The target was a metal-dependent phosphohydrolase from *Calderihabitans maritimus*, possibly a single domain of it.

Target sequence: MAILENPLYNDYIQRIDFKEKGRPFCRHNLDHFLSTARISYILLLENDEIDMLACRAGIPREKVKELVYAAGLLHDIGRWKAYETGEDHARLSARYAKEILQESGYTSREIEVICQAIMEHRGKSKHLSLLGERLHQADSFSRSCYQCSAQNECYKFNRDKYRLEY

Starting binder, a minibinder of 89 residues: MSKKMKRLIDELEDLDIPAMISLVNPLTFPVWFFLEDYKSKKEMLKAIKKVLKVISKYPSVSNIQVKPFDPDIIFIRVTFNPGDDDDDN

Structure prediction before any mutation:
Amino acid sequence: MAILENPLYNDYIQRIDFKEKGRPFCRHNLDHFLSTARISYILLLENDEIDMLACRAGIPREKVKELVYAAGLLHDIGRWKAYETGEDHARLSARYAKEILQESGYTSREIEVICQAIMEHRGKSKHLSLLGERLHQADSFSRSCYQCSAQNECYKFNRDKYRLEY
Amino acid sequence: MSKKMKRLIDELEDLDIPAMISLVNPLTFPVWFFLEDYKSKKEMLKAIKKVLKVISKYPSVSNIQVKPFDPDIIFIRVTFNPGDDDDDN
């Protein structure tokens, strides 16, 4: 996939890894991004929403999988900068995603769809696009908190008791 | 999640197979296989067989659903009997 080969993408992944060195849980590495992409796509398939997404987004059905994976792979790509400035990582991620997607040959419409979903992925918007909603859900499910070695120390896991429910 | 389900998930994780366990519910969990993680369909089917063999060791599993989800994705959904919170030997 062209995103995974993009030099900016790989640079930003490395920057995130550096900023999160020593973090015992909730790391934002390539496994997280790939899991989020995969779970987003699985949620759309299970709910029979592929055609609906294509229709609402104005993109060919055969491009849906690629766009969903792009959104998942890019949704947190701005976290390294958020650690430096305190800015909203969803906004930063959408900005950096636009740059990476332009270099990777995506059309303007595809970039708009992906970046809107990234802007929405924290779930704070009053109105979410379908892709944004599924990306938000997948982001929560991809943390694999039941497998995390730091469960006892994690306020997110203890606060929400069963965040792994689907 | 019951002790038996947690034990099964742990045993599946110990297989060290390219598979994802996510979207876990109190009585059910899926195991997702992605073709892109394997050299061939043959290798993916081999991994699926290993997982099914481990699941078969658990009599408290009441249902196993194997579903092609996309040309590139297969999942196995494992369901446990209600009320199996403690081990029965």

All structures and all effects of the swaps were computed from models of the interface; none was measured by experiment.

Versus the parent sequence, here the starting binder itself, I9M with D10K (I9→M, D10→K) was predicted to bind worse, and neither swap was kept. Both residues lay in the binder's first helix. I9 had rested against target Y146, while D10 had no lasting contact. The variant could not be placed reliably on the target, so its new contacts are unknown. Methionine is nonpolar like isoleucine, and the old contacts do not explain the loss.

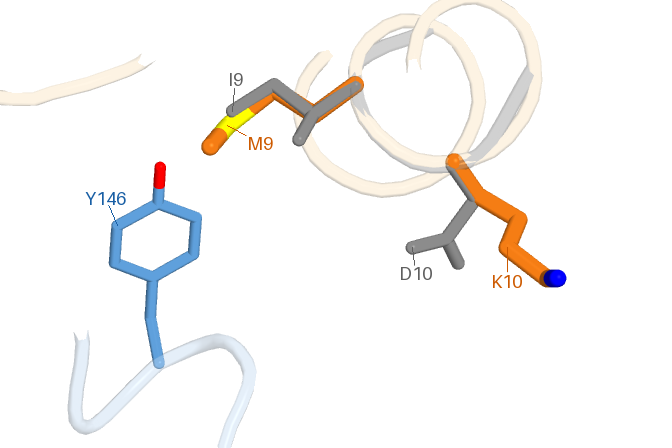
Close-up of I9→M and D10→K laid onto the earlier pose, with the old side chains gray, the new ones orange and target Y146 blue. In every panel, a dashed line is a polar contact in that particular model; the discussion ignores those that don't recur across predictions.

When V24→A, F34→Y, E36→M and D70→K were introduced together into the parent sequence, binding was predicted to be greatly weakened, and the parent was retained. V24 had touched target Y146 and shared a backbone hydrogen bond with L164; F34 had covered R38 and I42; E36 had formed a salt bridge with R38; and D70 had sat against L45. No dependable placement was obtained for the variant. One likely contributor was E36→M, since uncharged methionine cannot form a salt bridge with R38.

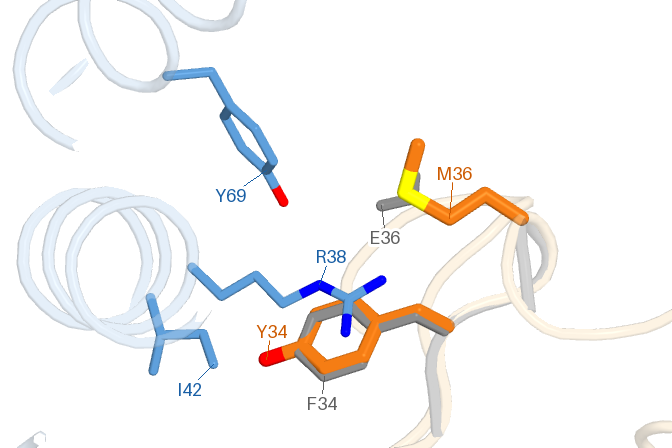
Close-up of F34→Y and E36→M laid onto the earlier pose, with target R38, I42 and Y69.

The variant carrying S22→G and N81→R behaved as a compromised binder in the predictions, and the parent sequence stood. The side chain of S22, in the binder's first strand, had hydrogen-bonded to the backbone of target F141. N81, in a loop, had made no stable contact. The new pose was uncertain, but glycine has no side chain with which to make the serine's bond, which may account for part of the loss.

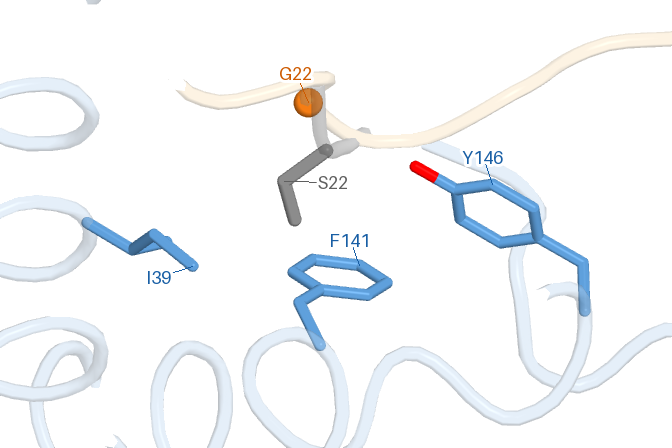
Close-up of S22→G laid onto the earlier pose, with target I39, F141 and Y146.

Predicted affinity for the target following E13→I, W32→V, F34→Q and D70→Y, with the parent sequence as reference, decreased strongly, and none of the four was carried forward. E13 had hydrogen-bonded to target Q147, W32 and F34 had both covered I42, F34 had also reached R38, and D70 had touched L45. The variant's own contacts could not be modelled with confidence. The loss of two aromatic side chains beside I42 probably hurt, though the swaps were not separated.

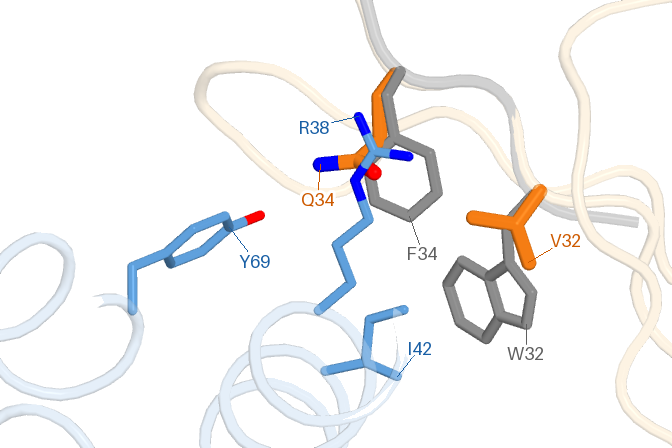
Close-up of W32→V and F34→Q laid onto the earlier pose, with target R38, I42 and Y69.

For binding to the target, the combination of E13→D, S22→A, L23→Y and D70→Y was predicted to be highly detrimental, so the parent sequence was unchanged. L23, in the loop after the first strand, had been in contact with target I39, F141 and Y166. E13 had bonded to Q147, S22 to the backbone of F141, and D70 had lain on L45. Again no trustworthy pose emerged. Tyrosine is larger and more polar than leucine, and may have suited the mostly nonpolar surroundings of position 23 poorly.

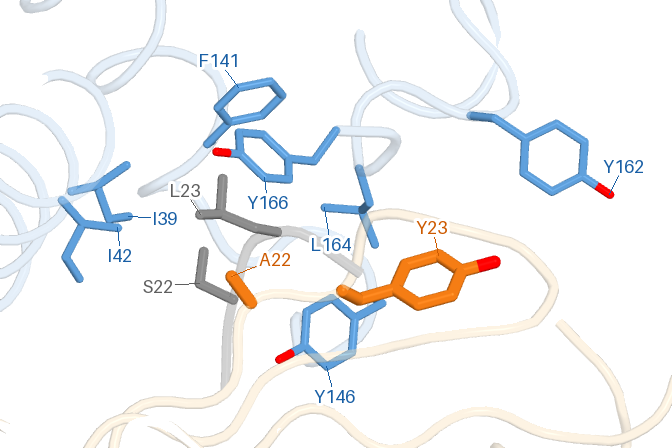
Close-up of S22→A and L23→Y laid onto the earlier pose, with target I39, I42, F141, Y146, Y162, L164 and Y166.

Versus the parent sequence, P26→H was predicted to bind far worse, and proline was kept. This was a single swap, so the effect belongs to position 26 alone. P26 sat in a loop and had no stable contact with the target, and the histidine variant could not be placed with confidence. The contacts therefore leave this large loss unexplained.

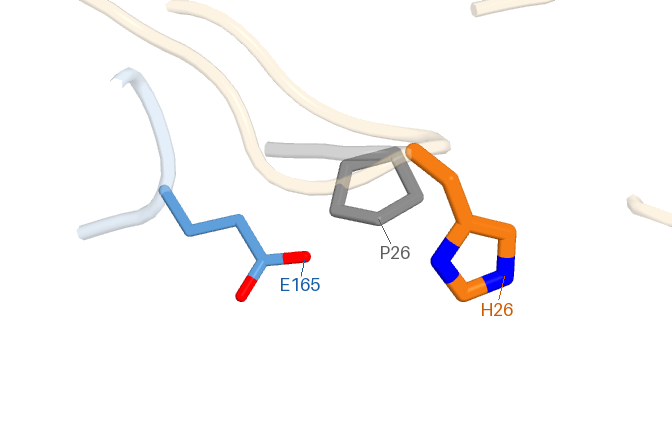
Close-up of P26→H laid onto the earlier pose, with target E165.

When I9→M, E13→I, V24→L and F75→R were introduced into the parent sequence, binding was predicted to improve, and all four became part of the new parent. The binder shifted on the target. M9, I13 and R75 had no stable contacts, and L24 only grazed Y166. W32, however, now reached target L45 and E46 as well as I42, and E36 lay against R38. In exchange, M20 left S35, the backbone of I21 lost its hydrogen bond to Y146, and S22 lost its bond to the backbone of F141. The wider contact of W32 may have outweighed these losses, but no single swap can be credited.

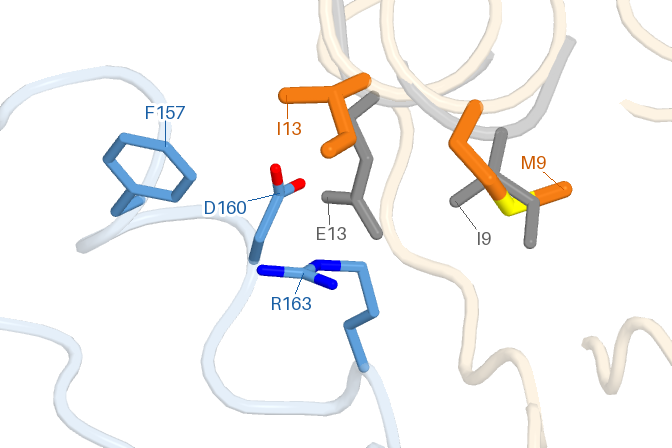
Close-up of I9→M and E13→I, the old binder laid onto the new pose, with target F157, D160 and R163.

The variant with M9→I, I13→E and L24→V behaved as a compromised binder by prediction, and the parent sequence remained. These swaps restored three starting residues while leaving R75 in place. I9 now rested on target R163, E13 came only marginally near it, and V24 lost its slight touch on Y166. A glutamate near an arginine should be favorable in charge, so the contacts do not explain the decline. The result does suggest that M9, I13 and L24 were useful as a group.

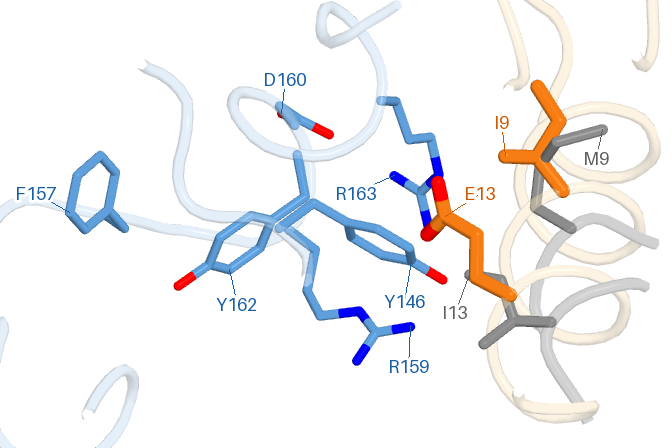
Close-up of M9→I and I13→E, with target Y146, F157, R159, D160, Y162 and R163.

Predicted affinity following S22→L and L23→Q, with the parent sequence as reference, increased, and both swaps were carried forward. S22 had been touching target Y166; L22 instead lay on I42 and F141. At position 23, a slight touch on L164 gave way to an equally slight one on Y162. The pose moved, and L24 came against E46. The nonpolar leucine at position 22 probably suited its new nonpolar neighbors better than serine had.

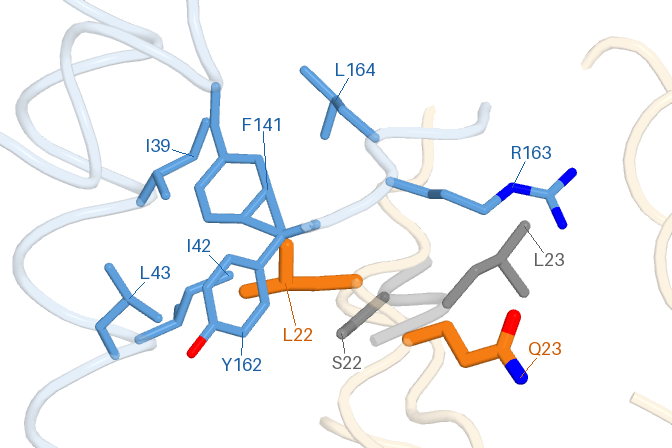
Close-up of S22→L and L23→Q, with target I39, I42, L43, F141, Y162, R163 and L164.

For binding to the target, R77→M was predicted to be detrimental, and arginine was retained. R77, in the binder's last strand, had formed a salt bridge with target E46; M77 hardly met that residue. L22 gained contact with I39 and R75 with E46, but the salt bridge between the binder's D72 and K65 was lost as the pose shifted. Because this swap was made alone, it supports a need for positive charge opposite E46.

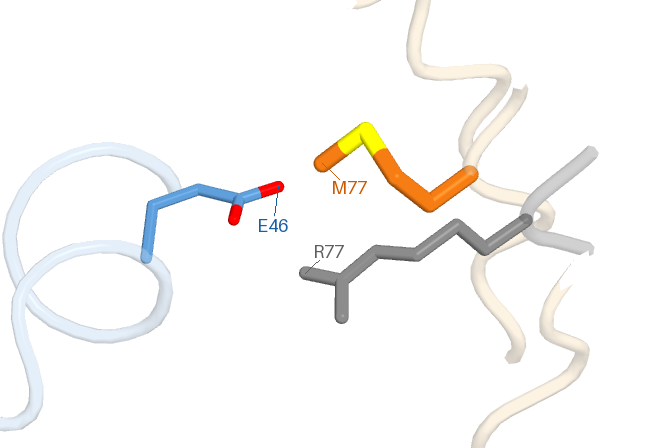
Close-up of R77→M, with target E46.

Versus the parent sequence, Q23→L was predicted to bind better, and leucine returned to position 23. Q23 had only a faint contact with target Y162, and L23 had no stable one, so the gain is not explained by contacts. The comparison was still informative: with leucine restored, the sequence differed from the parent of two steps earlier only by S22→L, which could now be credited with a predicted benefit of its own.

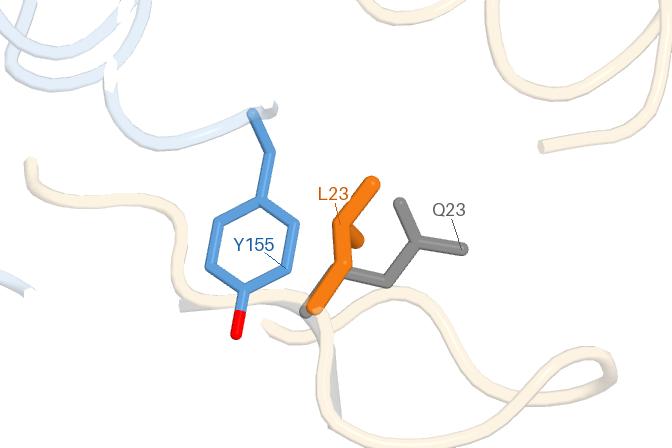
Close-up of Q23→L, the old binder laid onto the new pose, with target Y155.

When I13→V was introduced into the parent sequence, predicted binding was left essentially unchanged, and isoleucine was kept. Neither side chain, in the first helix, held a stable contact with the target. Both are nonpolar and similar in size, which fits the neutral result.

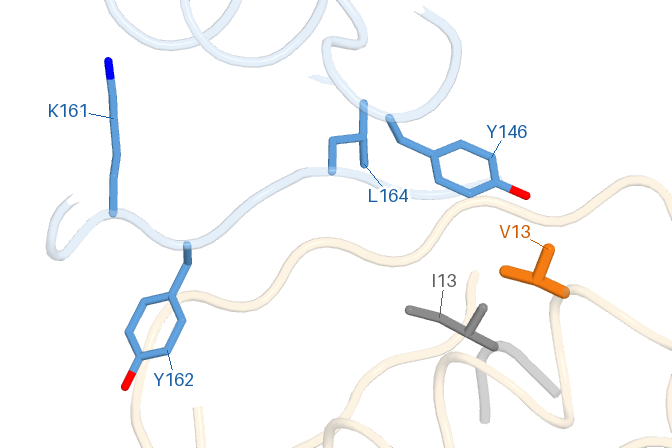
Close-up of I13→V, with target Y146, K161, Y162 and L164.

The variant with F34→Q, F69→M and R77→K behaved as a severely compromised binder in the predictions, and the parent sequence stood. Q34 hydrogen-bonded to target Y69 but gave up the phenylalanine's contacts with R38 and I42. M69 still covered L45, and K77 still paired with E46. M9 and I13 gained contact with Y146, while the D72 salt bridge with K65 disappeared. The most visible cost was the aromatic surface at position 34, which the new polar bond apparently did not repay.

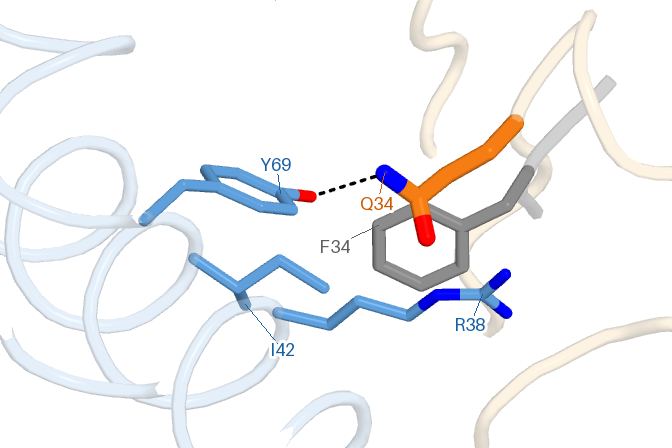
Close-up of F34→Q, with target R38, I42 and Y69.

Predicted affinity following M9→I, D16→G, I17→V and L22→G, with the parent sequence as reference, decreased, and none was adopted. Positions 9 and 16 had no stable contacts before or after, and position 17 lost a slight touch on target Y166. L22 had lain against L43 and F141, whereas G22 merely brushed Y166. P30 gained contact with Y166. Glycine could not fill the nonpolar space that leucine had occupied, a probable reason for the decline.

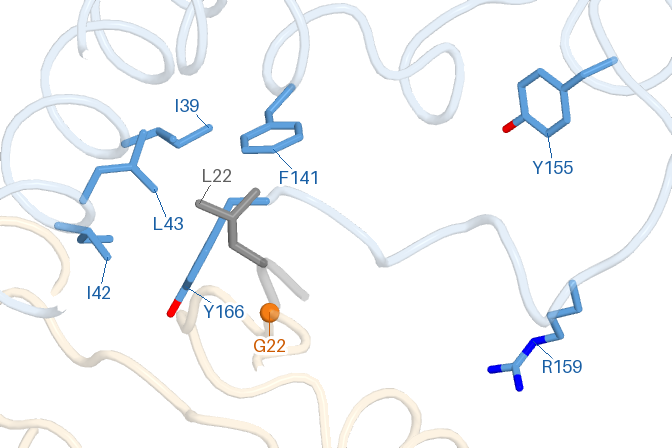
Close-up of L22→G, with target I39, I42, L43, F141, Y155, R159 and Y166.

For binding to the target, L12→I, I13→M, I21→V and R77→F were together predicted to be highly detrimental, and the parent sequence was kept. Of the four original residues, only R77 had a stable contact, its salt bridge with target E46. The variant's pose was unreliable. Phenylalanine carries no charge to pair with E46, which may explain part of the loss; the other three swaps exchanged one nonpolar residue for another.

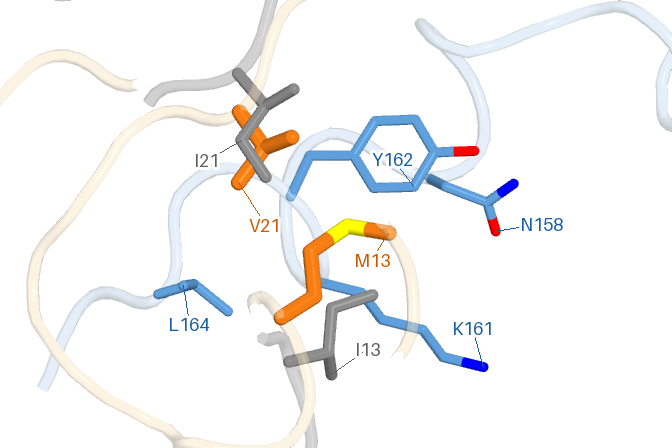
Close-up of I13→M and I21→V laid onto the earlier pose, with target N158, K161, Y162 and L164.

Versus the parent sequence, M9→V, M20→Y and D37→Q were together predicted to bind better, and all three were carried forward. M20, in the first strand, had touched target R38 and I39. Y20 covered S35, R38, I39 and I42 and hydrogen-bonded to S35 and R38. Q37 replaced a salt bridge to R38 with simple contact, and V9 touched nothing lasting. Elsewhere, W32 gained a hydrogen bond to E46, E36 one to Y69, and P30 contact with E46, while D72 lost its salt bridge with K65. Tyrosine, both aromatic and polar, seemed well matched to this mixed surface, though its share was not isolated.

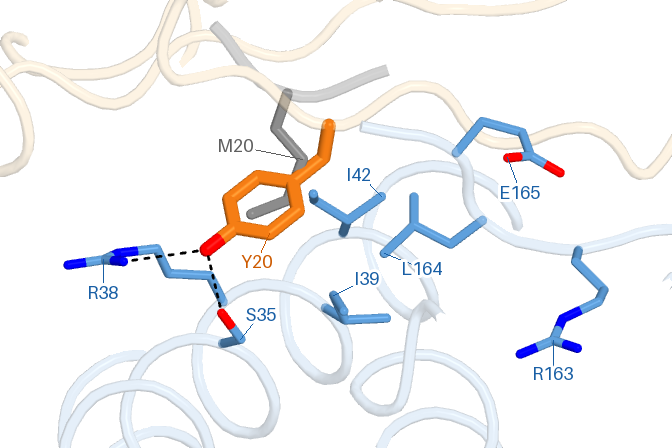
Close-up of M20→Y, with target S35, R38, I39, I42, R163, L164 and E165.

When Y20→F, I21→V, W32→E and F69→Q were introduced into the parent sequence, binding was predicted to be greatly weakened, and the parent was retained. Y20 had held S35, R38, I39 and I42; I21 had shared a backbone hydrogen bond with E165; W32 had covered I42, L45 and E46; and F69 had lain on L45. The variant could not be placed confidently. A glutamate at position 32 would probably have been repelled by target E46.

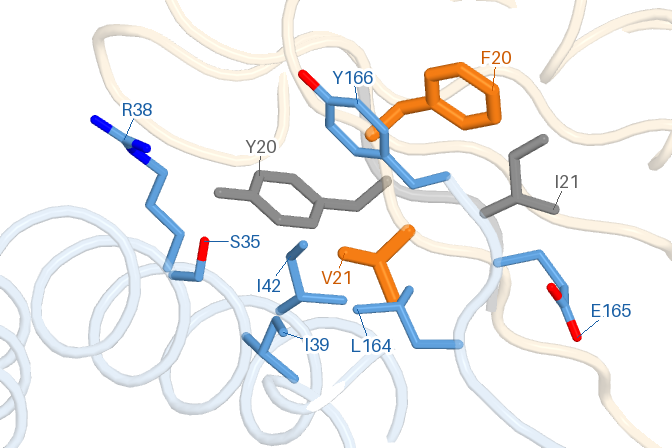
Close-up of Y20→F and I21→V laid onto the earlier pose, with target S35, R38, I39, I42, L164, E165 and Y166.

The variant with Y20→I, L22→I and F34→Y behaved as a severely compromised binder by prediction, and the parent sequence was kept. I20 touched target I42 and L164 but lost both hydrogen bonds, to S35 and R38. I22 kept I42 and lost L164. Y34 retained R38 and I42 and added a hydrogen bond to the backbone of R38. The binder's K6 also came near R163, a like charge. The lost polar contacts of Y20 offer a plausible reason, but the swaps were not tested apart.

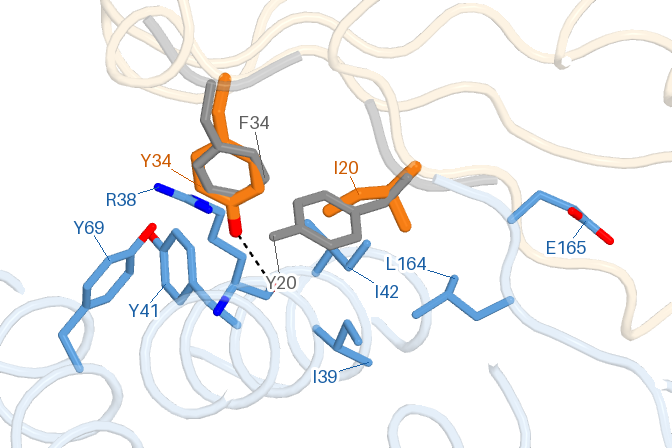
Close-up of Y20→I and F34→Y, with target R38, I39, Y41, I42, Y69, L164 and E165.

The best design overall was the parent sequence set by M9→V, M20→Y and D37→Q, predicted to bind far better than the starting binder. It differed from the start by I9→V, E13→I, M20→Y, S22→L, V24→L, D37→Q and F75→R.

Best binder sequence: MSKKMKRLVDELIDLDIPAYILLLNPLTFPVWFFLEQYKSKKEMLKAIKKVLKVISKYPSVSNIQVKPFDPDIIRIRVTFNPGDDDDDN

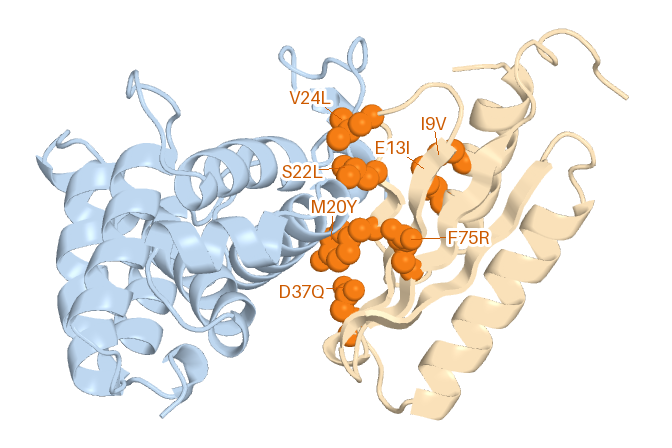
The whole complex of the best design, with the target pale blue, the binder pale orange and the side chains that differ from the start shown as orange spheres.

For this target, the predictions favored a nonpolar, largely aromatic center ringed by matched charges. W32, F34 and L22 covered target I42, with W32 and F69 reaching L45. Every replacement tried at positions 32, 34 and 69 lost, though always in company. Leucine at position 22 had the firmest support, outranking serine once its effect was separated. Position 20 favored tyrosine, which met S35 and R38 through hydrogen bonds and I39 and I42 through contact; methionine, phenylalanine and isoleucine all fared worse, but only in combinations.

Around this center, positive charge was favored opposite E46, where R75 and R77 both formed salt bridges; the loss with R77→M, made alone, was the clearest evidence. Negative charge at E36 suited R38, and D70 paired with K65. At position 13, isoleucine and valine were equivalent. Leucine outranked glutamine at position 23, and proline strongly outranked histidine at position 26, although contacts explained neither preference.

The predictions advised against trimming or making polar the side chains over I42 and L45, placing negative charge beside E46, and removing the arginine at position 77.